Nanobody variants against a Mesorhizobium DUF982 domain-containing protein

Target, a DUF982 domain-containing protein from Mesorhizobium: MSVRTFESPVFVRASEDLILEIACLEDAFDFLDEWPKHQRGIVYETAKRACHRAFDGLIPLKVARDAFAGFARSVKILEDVATTMPWITARRSGETGGVAA

Starting nanobody, numbered sequentially along the chain: EVQLVESGGGLVKPGGSLRLSCAASGFLIPQRLTAWFRQAPGKEREFVSKIGLLGQTDYADSVKGRFTISRDNAKNSLYLQMNSLRAEDTAVYYCARIYHSLPEDNAIWGQGTLVTVSS

Backbone model:
Amino acid sequence: MSVRTFESPVFVRASEDLILEIACLEDAFDFLDEWPKHQRGIVYETAKRACHRAFDGLIPLKVARDAFAGFARSVKILEDVATTMPWITARRSGETGGVAA
Amino acid sequence: EVQLVESGGGLVKPGGSLRLSCAASGFLIPQRLTAWFRQAPGKEREFVSKIGLLGQTDYADSVKGRFTISRDNAKNSLYLQMNSLRAEDTAVYYCARIYHSLPEDNAIWGQGTLVTVSS
Repeated sequence: MSVRTFESPVFVRASEDLILEIACLEDAFDFLDEWPKHQRGIVYETAKRACHRAFDGLIPLKVARDAFAGFARSVKILEDVATTMPWITARRSGETGGVAA
Repeated sequence: EVQLVESGGGLVKPGGSLRLSCAASGFLIPQRLTAWFRQAPGKEREFVSKIGLLGQTDYADSVKGRFTISRDNAKNSLYLQMNSLRAEDTAVYYCARIYHSLPEDNAIWGQGTLVTVSS
């Protein structure tokens, strides 16, 4: 299995009871593909393009990670687990498959 | 270690119902795109149903209206309710963790559970 791991994950709220850990480029693709089509604005398309370019090796993974985080912030699902759940950020990227909120 | 364990297969008559279960360990079911596949004797493994990170479901045309995928996040389990079963549904059913953007050879598969639909 070959995934392109981010140096730090992006945490997003999927529901009232579920926070997802987006730890790699492949997680970001799966999330973006499922995002509702009528909510796909300019920031969504920027993040999707950045992830594709990083997958092709044209830009660094960090740039794609940050673009995805910007999308998550723009649609108000970005979780700041460093502030709200600091015990999660003490773990290495990719160790958590998600947490219950 | 990531593991998927299917159960609930068996012998059923046409028109009958079965509910398949898949217990996951080593990851949380809602964290990944998870799916059911099946493989009939002498055929390639084929897609049956998937449920995504945000709960969106999708079905192969051959099972739409008869099969329902679901998950129970508290039990970390994936389910497939199979109704109105037909002889052509006879197959080994596999639970899988997949990435939409990667080939199927990157998937994690369970051992499979046999469903036989026979009069």

All structures and outcomes here are computed predictions, and none has been checked by measurement.

Candidate 1. Introduce L54I and Y99A into the starting nanobody and the result is a decline in predicted binding. In CDR2, L54 nestles against target A14, F31, E34 and W35, and its backbone hydrogen-bonds to E34. In CDR3, Y99 lies against target V3 and E26. Isoleucine branches closer to the backbone and alanine removes the ring, so either could spoil the fit. The variant has no reliable pose to show which.

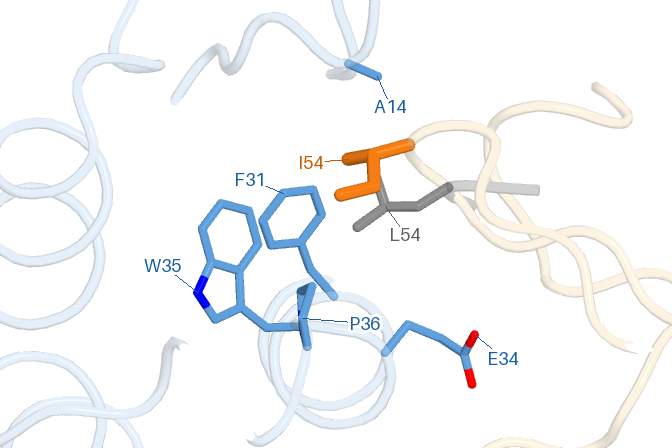
L54I beside target A14, F31, E34 and W35, with the old side chain gray, the new one orange and target residues blue. Throughout, dashed lines are the polar contacts of just the one model drawn; a bond that most other predictions lack is treated as absent in the text.

Candidate 2. What happens to predicted binding with L28I and R32S is that it goes down. In the starting CDR1, L28 touches target G98 and R32 forms a salt bridge with target D27. Serine cannot keep that charge pair, but the model places this variant only uncertainly, and neither substitution can be singled out.

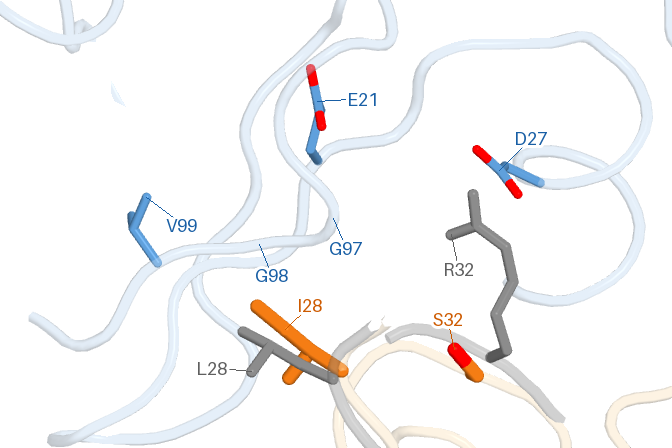
L28I and R32S, laid onto the earlier design's pose, near target E21, D27 and G98.

Candidate 3. R32W and L33F, when placed in the best design so far, unfavorably shift modelled binding. Tryptophan gives up the salt bridge to target D27, while phenylalanine replaces a leucine that only grazes target D30. Adjacent large rings may be hard to accommodate, though there is no dependable pose to confirm it.

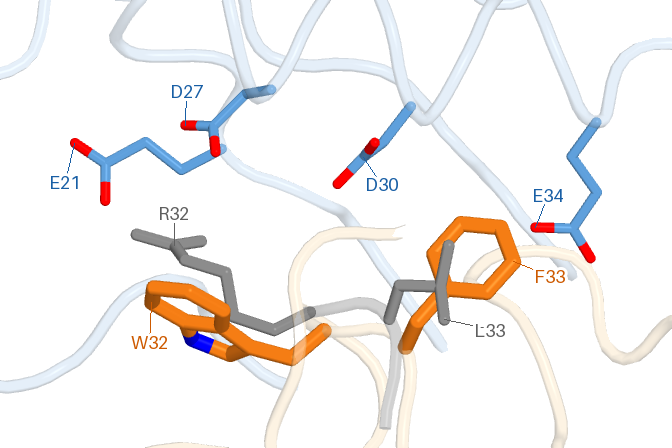
R32W and L33F near target E21, D27, D30 and E34.

Candidate 4. Q31Y — predicted call: worse. Binder Q31 rests against target L20, E21 and G97 and hydrogen-bonds to the E21 backbone. The tyrosine's contacts cannot be assigned with confidence. A slim, flexible amide probably reaches this stretch of target backbone more easily than a bulky ring.

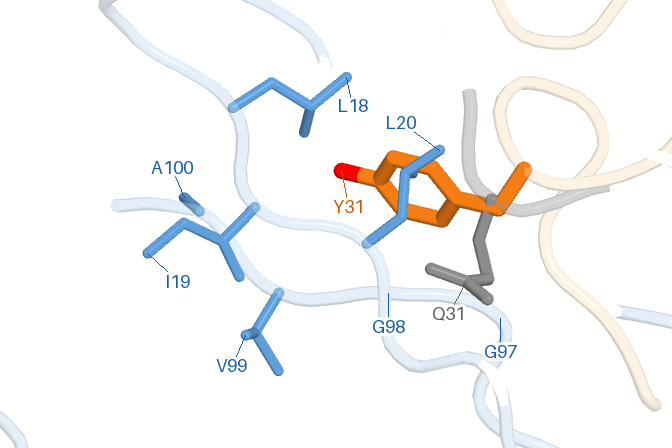
Q31Y near target L18, I19, L20 and G97.

Candidate 5. Introduce Q56I and what comes out is an improvement in predicted binding. Binder Q56 leans on target E34, and I56 keeps that contact while adding a backbone hydrogen bond to it. Isoleucine's side chain cannot hydrogen-bond, so it may help by holding the CDR2 backbone in a suitable shape. Q56I is carried forward.

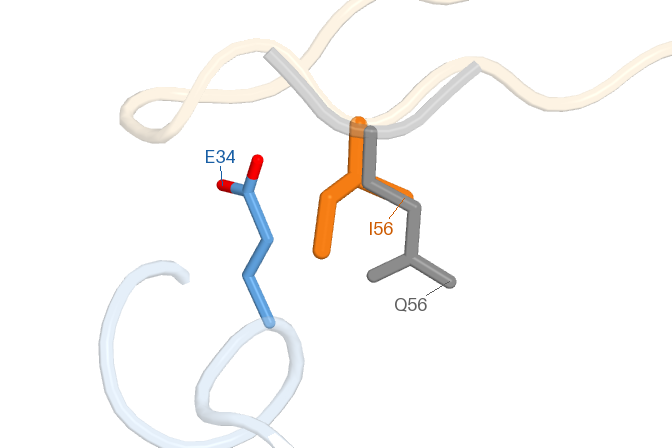
Q56I beside target E34.

Candidate 6. With L54P and N106D, expected binding goes down sharply. Beforehand, L54 sits against target A14, F31, E34 and W35, while N106 touches target M1 and hydrogen-bonds to its backbone. No trustworthy pose emerges afterward. Proline lacks the backbone NH with which L54 can bond to target E34, and aspartate adds a charge on a short side chain, so both could contribute.

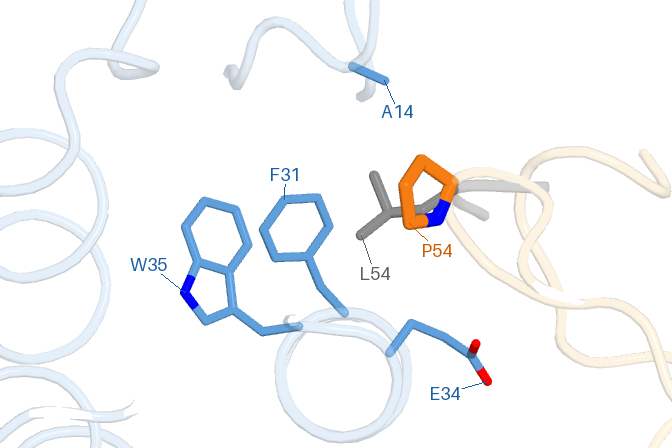
L54P beside target A14, F31, E34 and W35.

Candidate 7. R32Y, placed in the best design so far, shifts computed binding favorably. The salt bridge to target D27 gives way to a glancing contact. Elsewhere, binder L33 settles against target D30, and binder L53 trades target D30 for L20. The gain may come from this neighboring rearrangement, since the tyrosine itself contacts so little. R32Y is kept alongside Q56I.

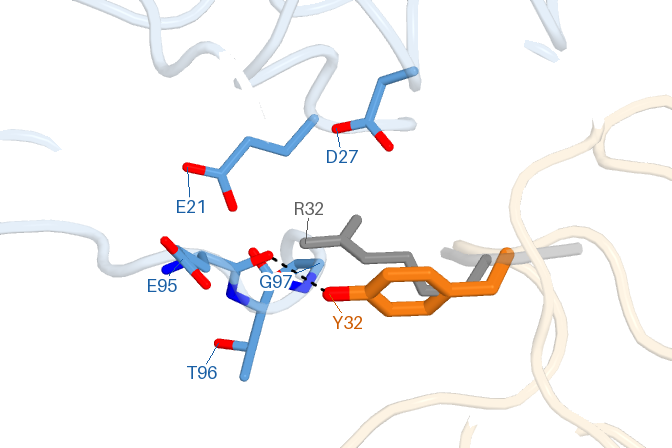
R32Y near target E21, D27 and E95.

Candidate 8. H100V — the model's call: worse. The backbone of binder H100 hydrogen-bonds to target D30, whereas V100 only brushes that residue. Binder L53 also loses target L20. In this sequence context, valine seems to alter how the loops sit on the target.

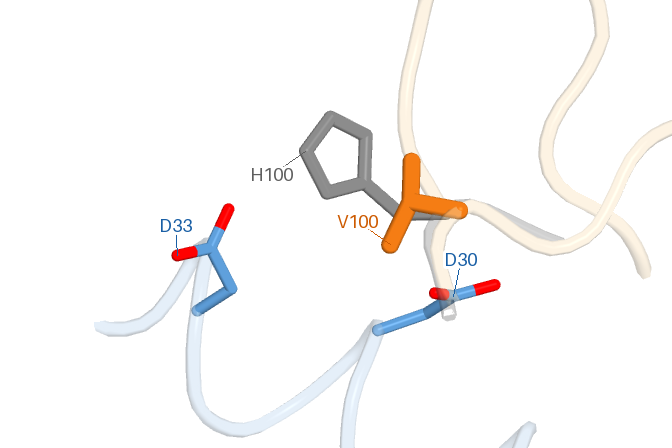
H100V near target D30 and D33.

Candidate 9. Introduce P30A with H100V and the prediction is a decline in binding. A30 touches target L18 as the proline does, and here V100 retains the backbone hydrogen bond to target D30. However, binder L33 leaves D30, and binder L53 moves from target L20 back to D30. That reverses the rearrangement seen with R32Y, though it need not be the cause of the decline.

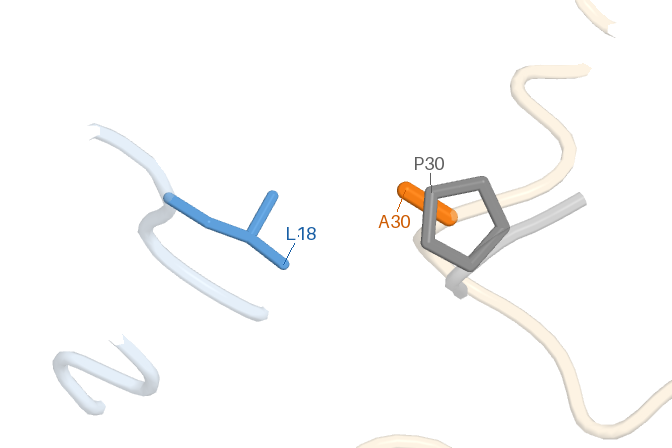
P30A beside target L18.

Candidate 10. What happens to modelled binding with Y99D is that it drops steeply. Binder Y99 lies across target V3, C24 and E26, and the aspartate variant cannot be placed reliably. Losing the ring while bringing a negative charge close to target E26 is a plausible double penalty.

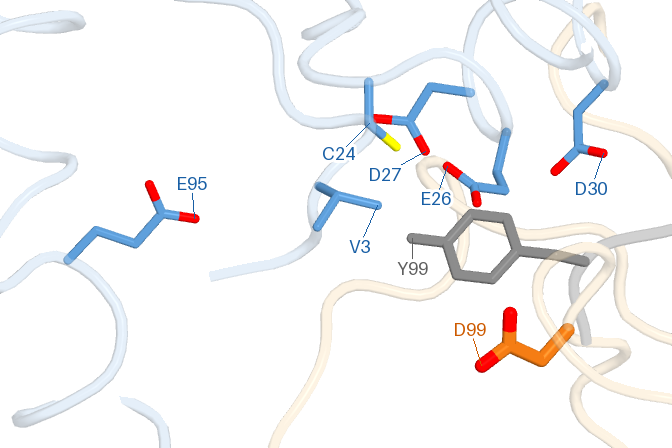
Y99D near target V3, C24, E26, D27 and D30.

Candidate 11. G26D and L33I, added to the best design so far, leave predicted binding about where it was. Binder position 26 makes no lasting target contact as either residue, and I33 meets target D30 just as leucine does. Binder L53 again swaps target L20 for D30, so that swap alone is a poor guide to the outcome. Neither substitution is kept.

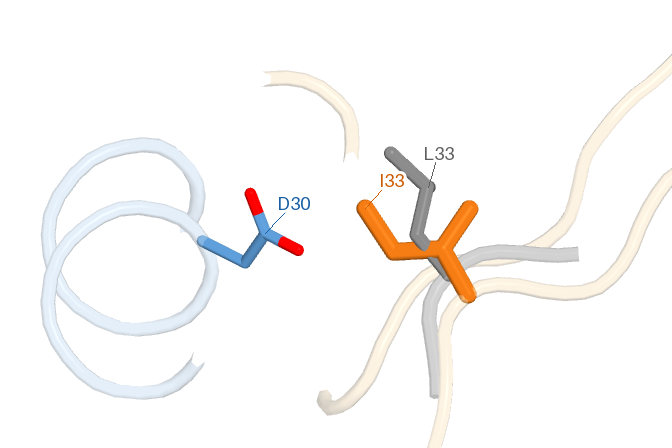
L33I beside target D30.

Candidate 12. G26P with L54F — predicted call: far worse. F54 still covers target A14, F31, E34 and W35, but the backbone hydrogen bonds from binder positions 54, 55 and 56 to E34 all disappear. Binder Q31 also loses its bond to the target I19 backbone. P26 skims target E95 and T96, and new contacts from binder L28, Q31 and L53 do not compensate. The larger ring may lever CDR2 out of position, although proline could also disturb CDR1.

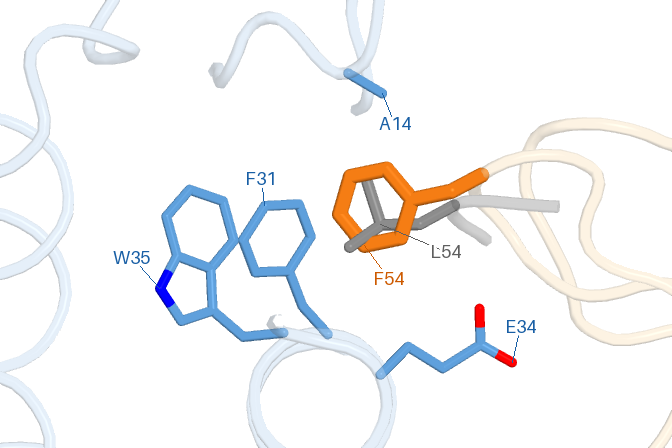
L54F beside target A14, F31, E34 and W35.

Candidate 13. Introduce S101D and a decline in expected binding follows. Binder S101 makes only light contact with target E26, F29 and F55. Aspartate puts a negative charge close to target D33, and repulsion is the likely cost. Binder L33 also loses its packing against target D30, as does binder N106 against target M1.

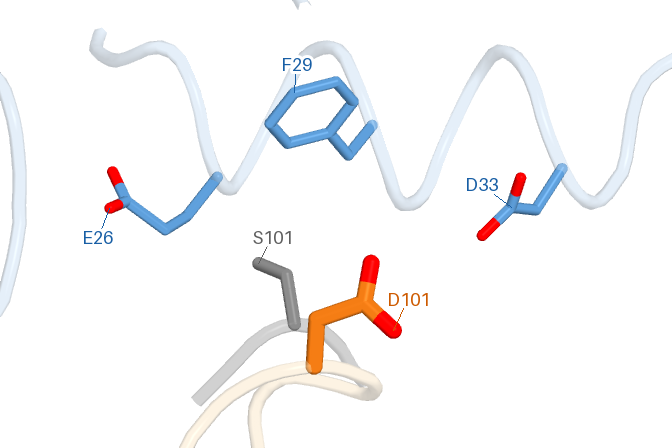
S101D near target E26, F29 and D33.

Candidate 14. With Y99F, predicted binding goes down by a large margin. Phenylalanine keeps the ring that rests on target V3, C24 and E26 and removes only the hydroxyl, yet the model finds no convincing pose. This suggests that a polar group on the ring matters, although the tyrosine's contacts show no hydrogen bond to explain it.

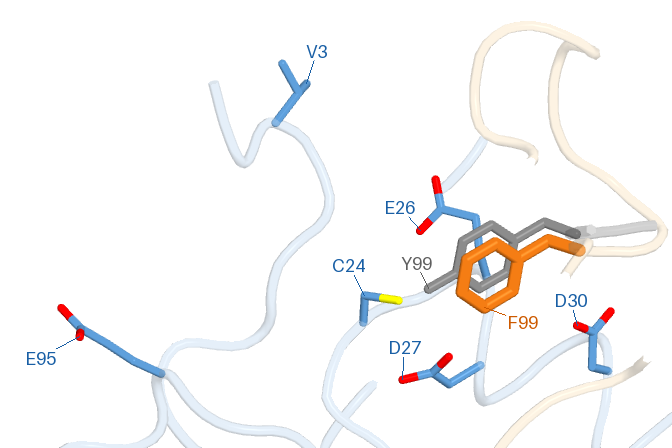
Y99F near target V3, C24, E26, D27 and D30.

Candidate 15. G52H and N106L, when placed in the best design so far, shift computed binding very unfavorably. Binder G52 just reaches target E34, and a histidine there could crowd CDR2. Leucine's side chain cannot reproduce the hydrogen bond between binder N106 and the target M1 backbone. With the variant's position uncertain, both explanations remain open.

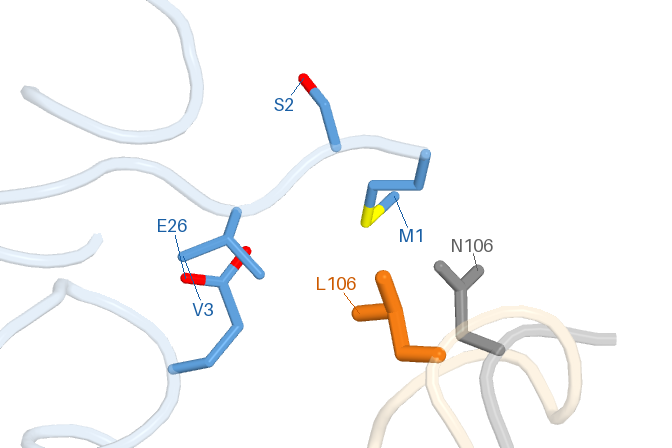
N106L near target M1, S2, V3 and E26.

Candidate 16. G55N — the model's call: no real difference. The backbone hydrogen bond from binder G55 to target E34 becomes a faint contact, and binder L53 shifts from target L20 to D30. This particular bond appears dispensable while the neighboring ones remain. The substitution is not carried forward.

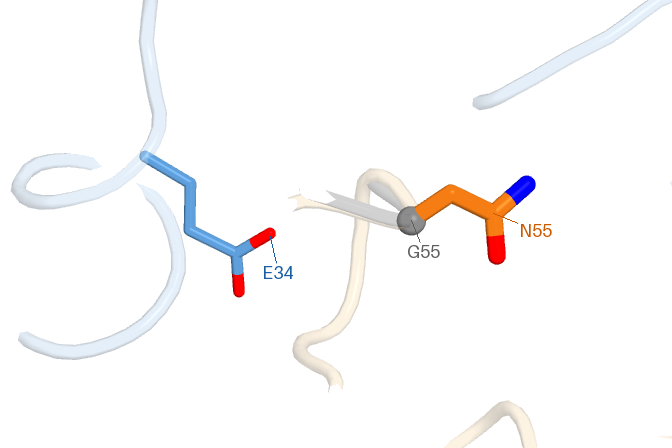
G55N beside target E34.

Candidate 17. Introduce H100V with N106E and the result is improved predicted binding. V100 keeps the backbone hydrogen bond to target D30 and now presses against target F29 and D30. E106, like the asparagine, touches target M1 and bonds to its backbone, while binder Y99 loses target C24. H100V alone fares worse in the same background, so N106E makes the difference, at least alongside valine. Its longer side chain may let CDR3 settle differently while still reaching M1. Both substitutions are kept.

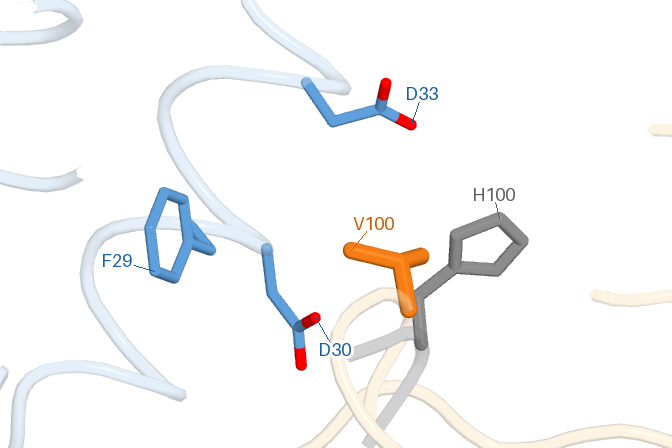
H100V near target F29, D30 and D33.

Candidate 18. What happens to expected binding with Y32D and Y99N is that it falls a long way. Binder Y32 has no persistent target contact at this stage, and Y99 rests on target V3 and E26. The new contacts are too uncertain to read. Asparagine removes the ring and aspartate adds negative charge facing an acidic surface, and either could be costly.

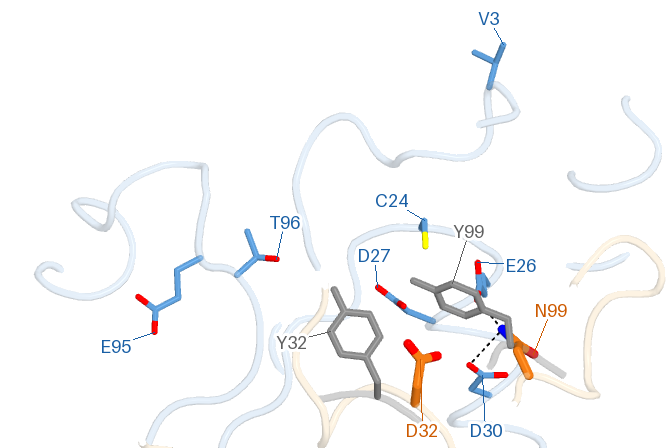
Y32D and Y99N near target V3, E26, D27 and D30.

Candidate 19. Y32S and Y99H, placed in the best design so far, favorably shift predicted binding. Neither tyrosine nor serine at binder position 32 holds a stable contact. H99 gives up target V3 but stays against E26, and it now both touches and hydrogen-bonds to target D30. The contacts point to histidine as the likelier contributor, though it is not tested alone. Both substitutions are kept.

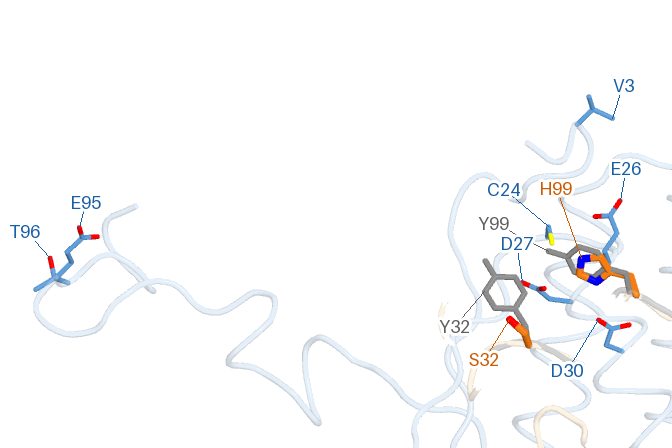
Y32S and Y99H near target V3, E26, D27 and D30.

Candidate 19 is the best design overall. It differs from the start by R32S, Q56I, Y99H, H100V and N106E, and it is predicted to bind far better, with a confidently modelled interface.

Final sequence: EVQLVESGGGLVKPGGSLRLSCAASGFLIPQSLTAWFRQAPGKEREFVSKIGLLGITDYADSVKGRFTISRDNAKNSLYLQMNSLRAEDTAVYYCARIHVSLPEDEAIWGQGTLVTVSS

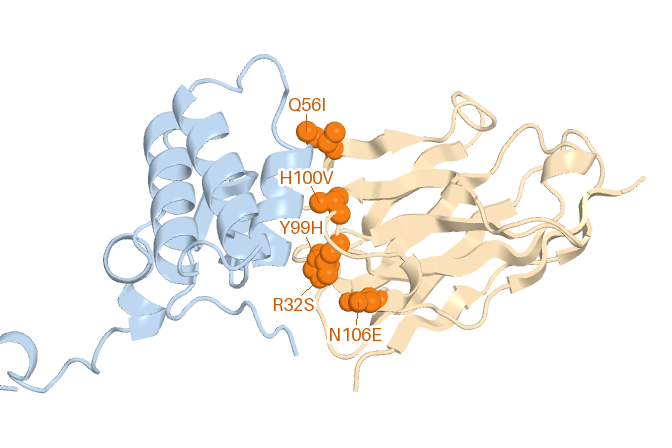
The whole final complex, with the target pale blue, the binder pale orange and the side chains that differ from the start as orange spheres.

The predictions favor a binder that covers the hydrophobic residues in and around the target's acidic helix, from E26 to E34, while offering hydrogen bonds to its carboxylates. In CDR2, L53 lies against target L20, D30 and F31, and L54 fits against target A14, F31 and W35. The binder backbone from 53 to 56 bonds to target E34, with isoleucine preferred over glutamine at 56. Leucine is the safest choice at 54, since candidates with isoleucine, proline or phenylalanine all fare worse, although each carries a second substitution.

In CDR3, position 99 appears to want a ring that can hydrogen-bond, such as histidine or tyrosine, and the predictions strongly disfavor phenylalanine and aspartate there. Valine at 100 is favored when paired with glutamate at 106, which reaches the target M1 backbone. Small, neutral S101 sits against target F29, and L102 meets target E26.

In CDR1, P30 contacts target L18, the amide-bearing Q31 bonds to the backbone of target I19 and E21, and an aliphatic side chain at 33 rests on target D30. Binder K50 forms a salt bridge with target D33 in the final model, but the one from binder position 32 to target D27 is not required. The predictions argue against tyrosine at binder position 31, negative charge at 99 or 101, and changes that pull the CDR2 backbone as a whole away from target E34.